Scientist: The target is a PadR family transcriptional regulator from Bacillota: MQLSQFPQFEIIILHLLKQQDFSGEHIYQILNKHFQIIEGDILISLFFLQDTHLISSYSLENIVFYHIEDPGLVRYTTLKREYQNIHQSMEALFQNEKTKIQ

The starting nanobody, numbered sequentially along its chain, is: QVQLVESGGGLVQAGGSLRLSCAASGRTDSIVILAWFRRAPGKEREFVAAILVSDGSTYYTDSVKGRFTISRDHAKNTVSLQMNSLRPEDTAVYYCAAVSLNRGSWDLRPSWGQGTRVTVSA

Computed backbone of the complex, before any changes:
Amino acid sequence: MQLSQFPQFEIIILHLLKQQDFSGEHIYQILNKHFQIIEGDILISLFFLQDTHLISSYSLENIVFYHIEDPGLVRYTTLKREYQNIHQSMEALFQNEKTKIQ
Amino acid sequence: QVQLVESGGGLVQAGGSLRLSCAASGRTDSIVILAWFRRAPGKEREFVAAILVSDGSTYYTDSVKGRFTISRDHAKNTVSLQMNSLRPEDTAVYYCAAVSLNRGSWDLRPSWGQGTRVTVSA
Repeated sequence: MQLSQFPQFEIIILHLLKQQDFSGEHIYQILNKHFQIIEGDILISLFFLQDTHLISSYSLENIVFYHIEDPGLVRYTTLKREYQNIHQSMEALFQNEKTKIQ
Repeated sequence: QVQLVESGGGLVQAGGSLRLSCAASGRTDSIVILAWFRRAPGKEREFVAAILVSDGSTYYTDSVKGRFTISRDHAKNTVSLQMNSLRPEDTAVYYCAAVSLNRGSWDLRPSWGQGTRVTVSA
């Protein structure tokens, strides 16, 4: 499964679920507070994370909750490292624009 | 409660093209994702392509990028997969999937077609 095709919220959803289980609505509300999102972005990410067994779900009182599995924890670590590398590269480029371009 | 009917599979030589179609009927107003998956002999079902109903965004597995195109006809609730530059490793049964959302529970429920066989000969 190539989750790299759906990277926009994959790392953030895994980050939230690493801390505790959440319902789909909780995830949507948390993300919508920080980003101007459409619901479809969350739905595609949840679908593929579940289809690839990175997360699981269960029903409690007719509400579906999501839980991160061990493969999801490994994936999260990889994605976080990639994000940190991109961030460092961008900061280096921005610094060159401010001082001088070589 | 969503019925899916695939068509367009068959036998084709490597380098050829096929167009798969899938018609969704029944409770289609809750569909949020339309997708194609495939299952090659002896392998698990794998993702091929998806399209979001909300904004038409498309997603592809790496091995089909640039060769396959997913598209949707809003009026007919039909999703298609144009497959160009076919290779023997594309041989599989192709499944249409429709993912419905129950917004009260945030339950994502896939419905699956019966599949259409695509065979690509060398």

Colleague: Every structure and outcome here is predicted, and none rests on a binding measurement.

Scientist: The first round is W106F, in the binder's CDR3. Trp106 lies against the target's Gly24, Glu25, Tyr28, Glu39, Leu43 and Leu46, with a backbone hydrogen bond to Tyr66. What does a smaller aromatic do?

Colleague: It is predicted to destabilize the complex, so the starting design remains our reference, the best so far. Phenylalanine keeps most of those contacts and reaches the target's Ile42, but loses Leu46, and the binder's Arg103 loses its salt bridge to target Glu39. A single ring probably fills this broad site less well.

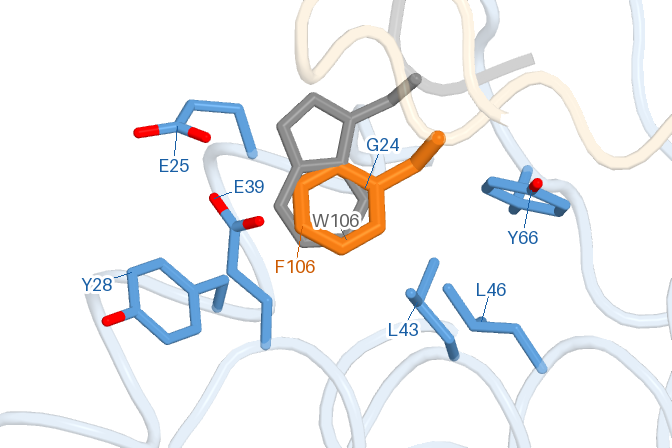
W106F is shown with the old side chain in gray, the new one in orange and target residues, including Tyr28, Leu43 and Leu46, in blue. Throughout, dashed lines are the polar contacts of just the one model drawn; the text goes by what most predictions agree on, which may be fewer bonds.

Scientist: Next is Y59M, in CDR2, where the tyrosine rests on the target's Ile44. How does methionine fare?

Colleague: It gives a predicted loss. Methionine still meets target Ile44 and adds Phe6, so the contacts alone don't explain it. A flexible chain may be a poor substitute for a rigid ring.

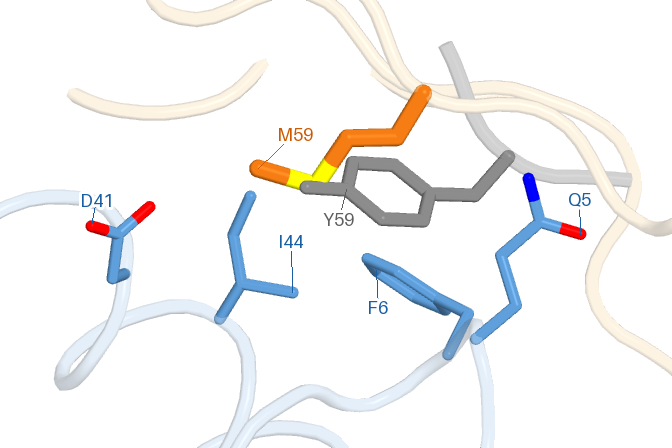
Y59M is shown with target Gln5, Phe6, Asp41 and Ile44.

Scientist: And Y59R, replacing that same tyrosine beside target Ile44?

Colleague: The predicted loss is large, and no reliable bound arrangement emerges. My inference is that a charged side chain is hard to accommodate against this nonpolar surface.

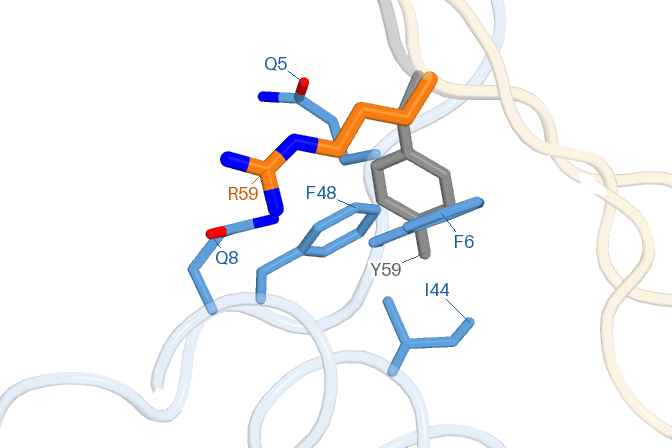
Y59R appears with target Phe6, Gln8, Ile44 and Phe48.

Scientist: What about R103Y in CDR3? Arg103 forms the salt bridge with target Glu39.

Colleague: Predicted stability is about the same, and the reference stays. Tyrosine finds no lasting contact with the target, which suggests that the salt bridge contributes little in this design.

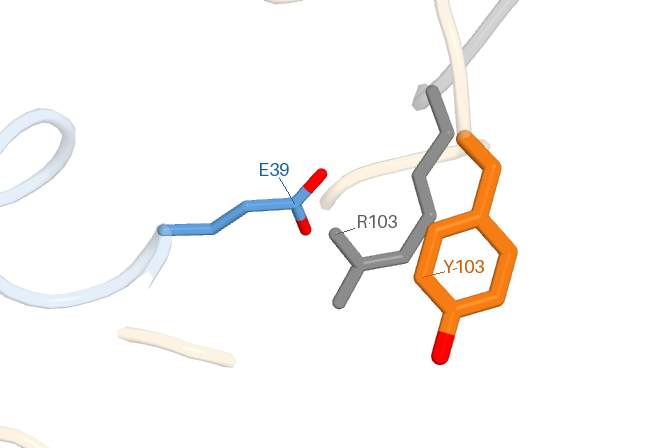
R103Y is shown beside target Glu39.

Scientist: Also in CDR3, Leu101 touches the target's Leu43. What happens with L101F?

Colleague: That edit is predicted to stabilize the complex, and it enters the reference. Phe101 keeps target Leu43 and extends to Glu39, while the binder's Arg103 gains a salt bridge to target Glu25 and a contact with Tyr28. The larger ring may cover more of the helix and help position the neighbouring part of the loop.

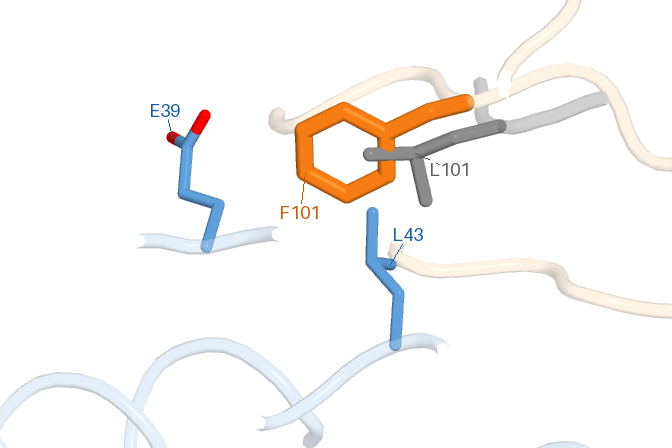
L101F is shown with target Glu39 and Leu43.

Scientist: The next round is S57R, in CDR2. Ser57 has no consistent contact with the target. Does a long, positive side chain change anything?

Colleague: It brings a predicted gain, so the reference now carries both L101F and S57R. Arg57 forms a salt bridge with the target's Asp41. Arginine probably supplies both the reach and the complementary charge that serine lacks.

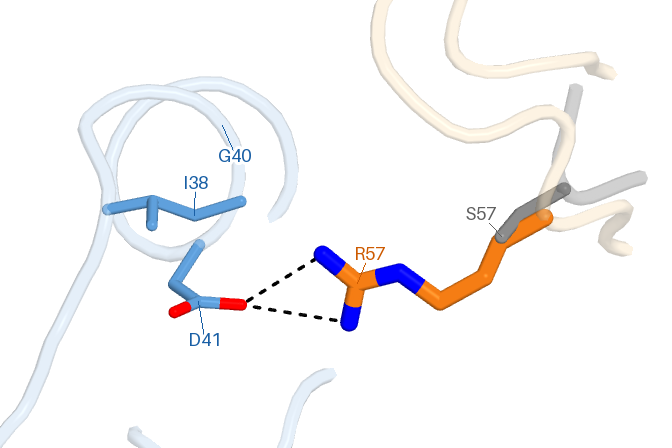
S57R appears with target Ile38, Gly40 and Asp41.

Scientist: Pro110, in CDR3, only grazes the target's Phe47. What does P110A do?

Colleague: It leaves predicted stability essentially unchanged, and proline stays. Alanine grazes the same ring. Elsewhere, target Glu39 gains contact with binder Trp106 and loses it with Phe101, and binder Arg103 lets go of target Glu25. Those shifts may offset each other or simply matter little.

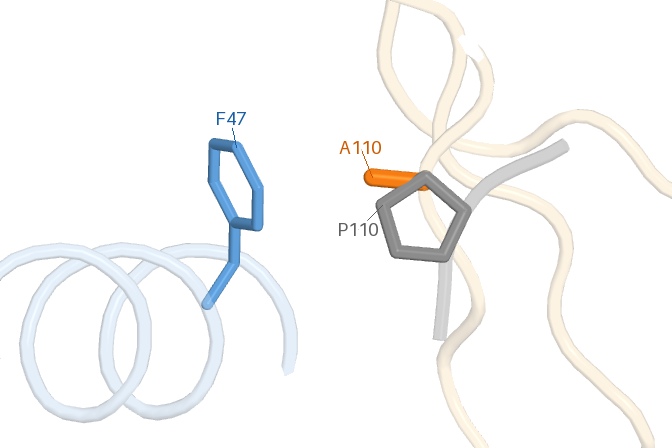
P110A is shown beside target Phe47.

Scientist: In CDR2, Leu52 sits against the target's Gly40. How does its isomer do, with L52I?

Colleague: The swap is predicted to destabilize the complex. Isoleucine only brushes target Gly40 and Ile44. Glycine leaves the helix backbone exposed, and leucine, which branches farther out along its side chain, may reach that surface more easily.

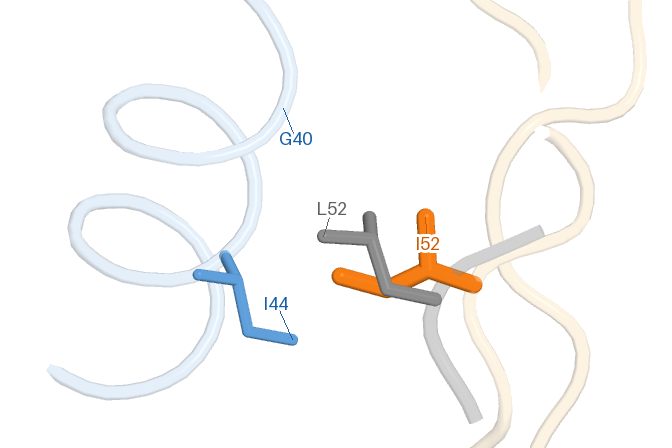
L52I is shown with target Gly40 and Ile44.

Scientist: Now I33R, in CDR1. Ile33 contacts the target's Leu43, Ile44 and Phe47. What is the outcome?

Colleague: A large predicted loss. The binder cannot be placed with confidence, so there are no new contacts to describe. All of those target neighbours are hydrophobic, and burying a charge among them is likely to be costly.

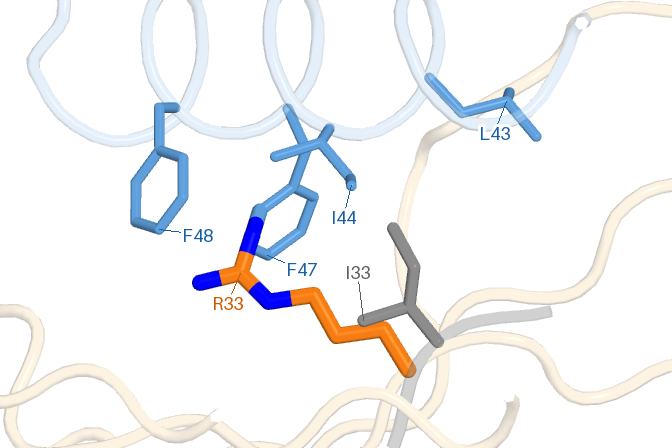
I33R appears with target Leu43, Ile44, Phe47 and Phe48.

Scientist: Then comes W106H. In the current reference, Trp106 touches target Gly24, Glu25, Tyr28, Ile42, Leu43 and Leu46, with a hydrogen bond to Glu25 and a backbone one to Tyr66. What does histidine do there?

Colleague: It is predicted to destabilize the complex greatly. His106 touches only target Glu25 and Ile63, the hydrogen bonds disappear, and binder Arg103 no longer lies snugly against Glu25. The small, polar ring seems unable to replace tryptophan's broad hydrophobic face.

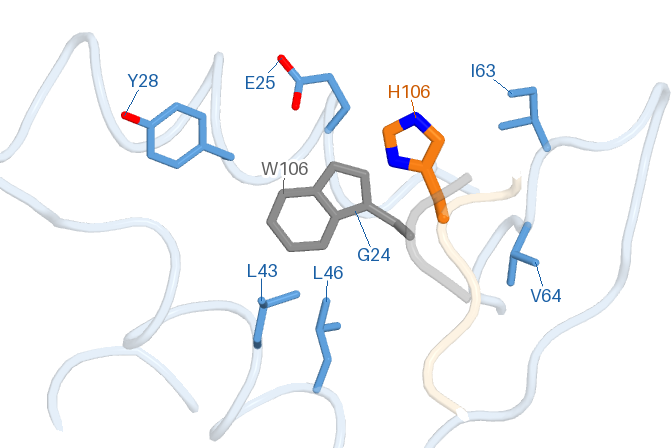
W106H is shown with target residues including Glu25, Tyr28, Leu43 and Ile63.

Scientist: What about L52V, again at the leucine that meets target Gly40?

Colleague: That is a predicted loss, with valine making no persistent target contact. Valine and isoleucine both branch right beside the backbone, so both results fit the idea that this position needs bulk farther out.

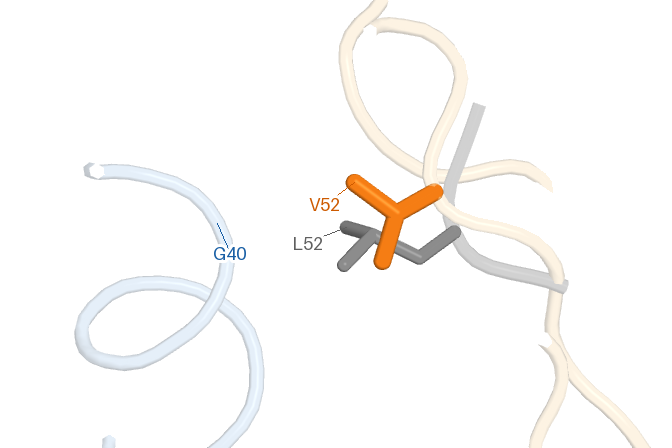
L52V is shown beside target Gly40.

Scientist: Leu108, in CDR3, rests against the target's Leu43 and Leu46. How does L108Y turn out?

Colleague: It is predicted to destabilize the complex strongly. Tyrosine keeps target Leu46, reaches Tyr66 and hydrogen bonds to Gln50, but leaves Leu43. New contacts appear elsewhere, including a salt bridge from binder Arg45 to target Asp51. However, the binder's Val32, Ile33 and Tyr59 lose target Leu43, Phe47 and Phe48, respectively. The bulkier ring may shift the binder off hydrophobic contacts worth more than those it gains.

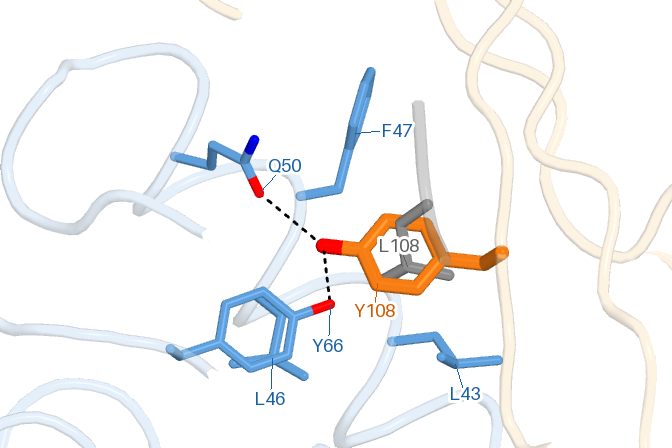
L108Y appears with target Leu43, Leu46, Gln50 and Tyr66.

Scientist: Asp55, in CDR2, makes only glancing contact with the target's Ile38. What comes of D55F?

Colleague: A predicted loss, even though phenylalanine settles against that isoleucine. The contacts don't account for it. Perhaps aspartate better suits the loop's shape or its exposure to water.

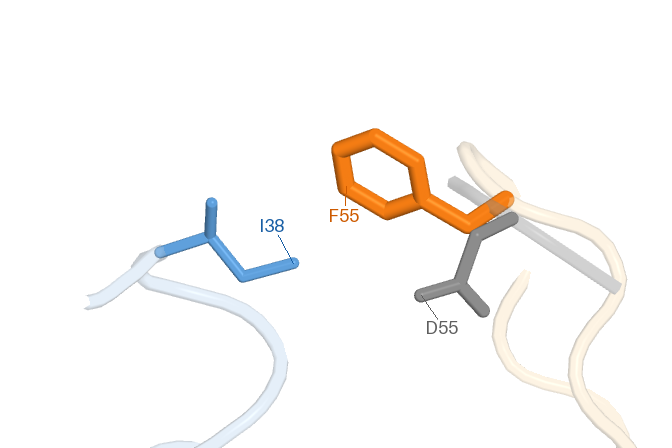
D55F is shown beside target Ile38.

Scientist: The next round is Y59H. Tyr59 now lies against both Ile44 and Phe48 of the target. How does a different ring compare?

Colleague: Histidine is predicted to destabilize the complex. It keeps both neighbours, though binder Arg103 loses its close fit against target Glu25. Since methionine and arginine also fall short, I infer that tyrosine's larger ring, perhaps with its hydroxyl, suits this surface.

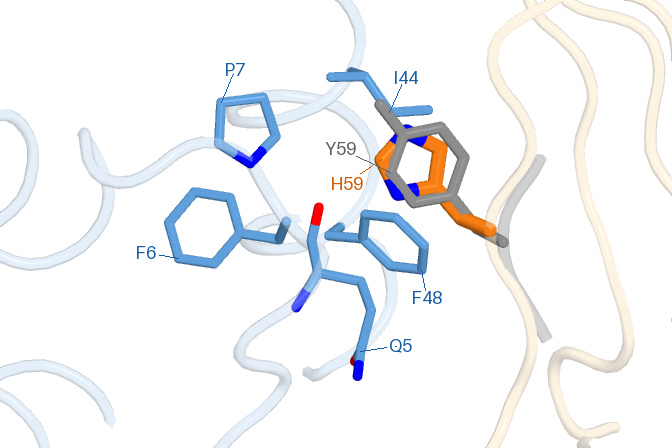
Y59H is shown with target Phe6, Ile44 and Phe48.

Scientist: And W106R? That replaces the tryptophan spanning target Gly24, Glu25, Tyr28, Ile42, Leu43 and Leu46 with a positive side chain near a glutamate.

Colleague: The predicted loss is large, and the binder has no dependable placement. A possible charge pair apparently cannot make up for the lost nonpolar surface. This fits the milder loss with phenylalanine, which is at least a hydrophobic ring.

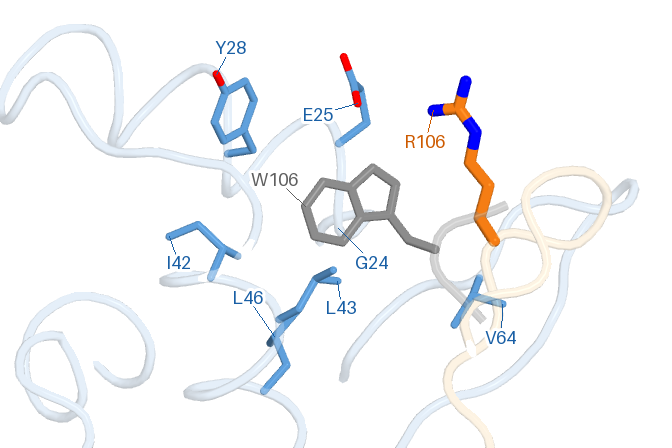
W106R appears with target Glu25, Tyr28, Ile42, Leu43 and Leu46.

Scientist: I33M keeps a nonpolar residue where Ile33 meets target Leu43, Ile44 and Phe47. What is the result?

Colleague: It comes out as a predicted loss. Methionine holds target Ile44 and Phe47 but misses Leu43, and binder Leu52 leaves target Gly40, although binder Trp106 and Pro110 gain contact with target Glu39 and Phe47, respectively. Isoleucine's compact shape probably matters along with its hydrophobicity.

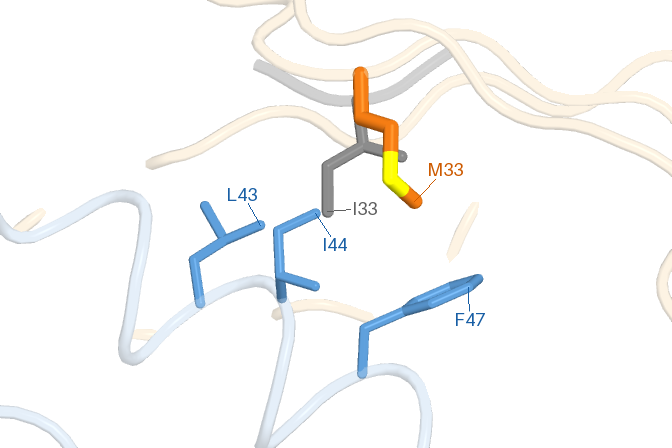
I33M is shown with target Leu43, Ile44 and Phe47.

Scientist: In this reference, Arg103 touches target Tyr28 and forms salt bridges with Glu25 and Glu39. What does R103E do?

Colleague: Reversing the charge is predicted to destabilize the complex. Glu103 has no stable target contact and is plausibly repelled by those glutamates. Uncharged tyrosine makes little difference in the earlier background, so avoiding a negative charge may matter more than keeping a salt bridge.

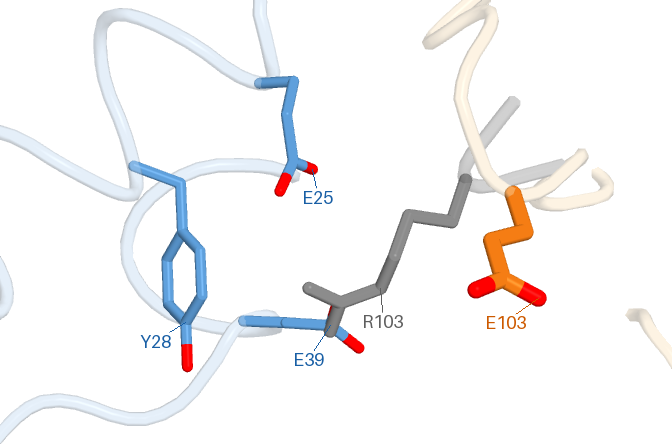
R103E is shown with target Glu25, Tyr28 and Glu39.

Scientist: Gly104, in CDR3, skims the target's Asn62 and Ile63. What does adding a methyl group with G104A do?

Colleague: It yields a predicted gain and joins L101F and S57R in the reference. Alanine still only skims those residues. Elsewhere, binder Arg45 gains a salt bridge to target Asp51, the binder's own Phe47 meets target Phe6, and binder Leu52 meets target Ile44. Meanwhile, binder Ile33, Tyr59 and Phe101 lose target Phe47, Phe48 and Glu39, respectively. The local contacts offer no explanation, but alanine may restrict the loop to a favorable shape.

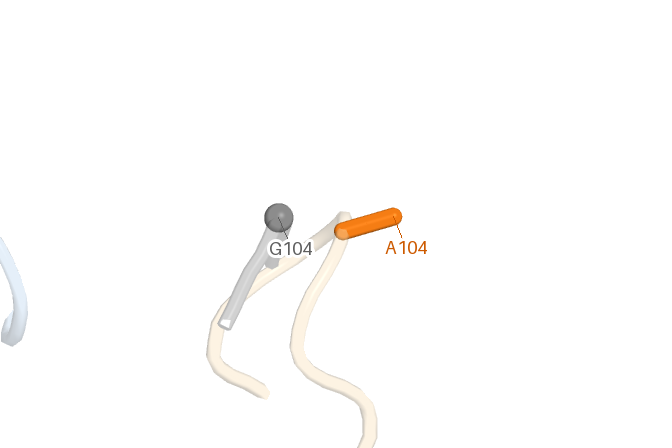
G104A is shown with no target residue near enough to be drawn.

Scientist: F101L restores the original leucine. Phe101 now touches only target Leu43, so how do the two compare in this background?

Colleague: Going back gives a predicted loss, and phenylalanine stays. Leucine still touches target Leu43, but binder Tyr59 loses its contacts with target Phe6 and Gln8 and its hydrogen bond to Asp41. The ring at 101 may therefore influence how the whole binder sits.

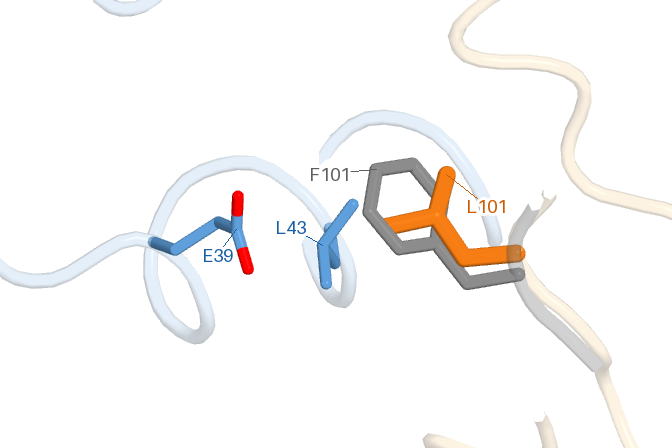
F101L is shown with target Glu39 and Leu43.

Scientist: Which design is best overall?

Colleague: The one carrying S57R, L101F and G104A, which has a confidently modelled interface and a large predicted gain over the start: QVQLVESGGGLVQAGGSLRLSCAASGRTDSIVILAWFRRAPGKEREFVAAILVSDGRTYYTDSVKGRFTISRDHAKNTVSLQMNSLRPEDTAVYYCAAVSFNRASWDLRPSWGQGTRVTVSA

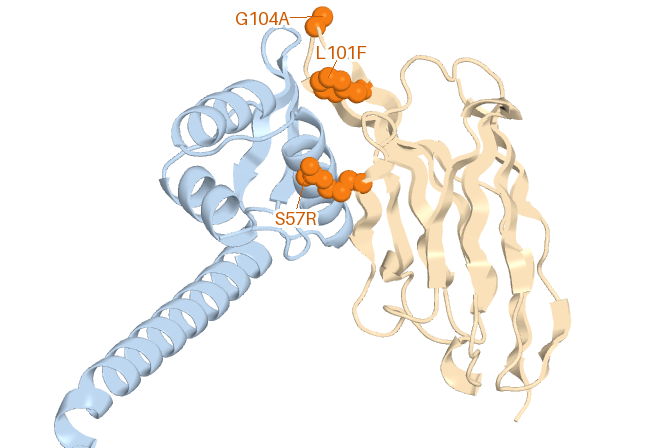
The whole final complex is shown with the target in pale blue, the binder in pale orange and the side chains that differ from the start as orange spheres.

Scientist: So what does this target want from a binder?

Colleague: The predictions favor closely fitted hydrophobic side chains along the target helix bearing Gly40, Leu43, Ile44 and Phe47. On the binder, that means isoleucine at 33, leucine at 52 and 108, and phenylalanine at 101, supported by Val99 and the framework's Phe37 and Phe47. They favor tryptophan at 106, spanning target Tyr28 and Leu43, and tyrosine at 59, which in the final model combines nonpolar contact with hydrogen bonds to target Gln8 and Asp41.

Around that core, they favor binder Arg57 opposite target Asp41, and arginine or tyrosine rather than an acid at 103. Alanine is preferred to glycine at 104, next to the backbone hydrogen bond between binder Ser105 and target Val64.

The largest predicted losses come from arginine at 33, 59 or 106, histidine at 106 and tyrosine at 108. Even conservative changes of shape at 33 and 52 are disfavored, as is phenylalanine in place of Asp55, where a closer contact still comes with a predicted loss.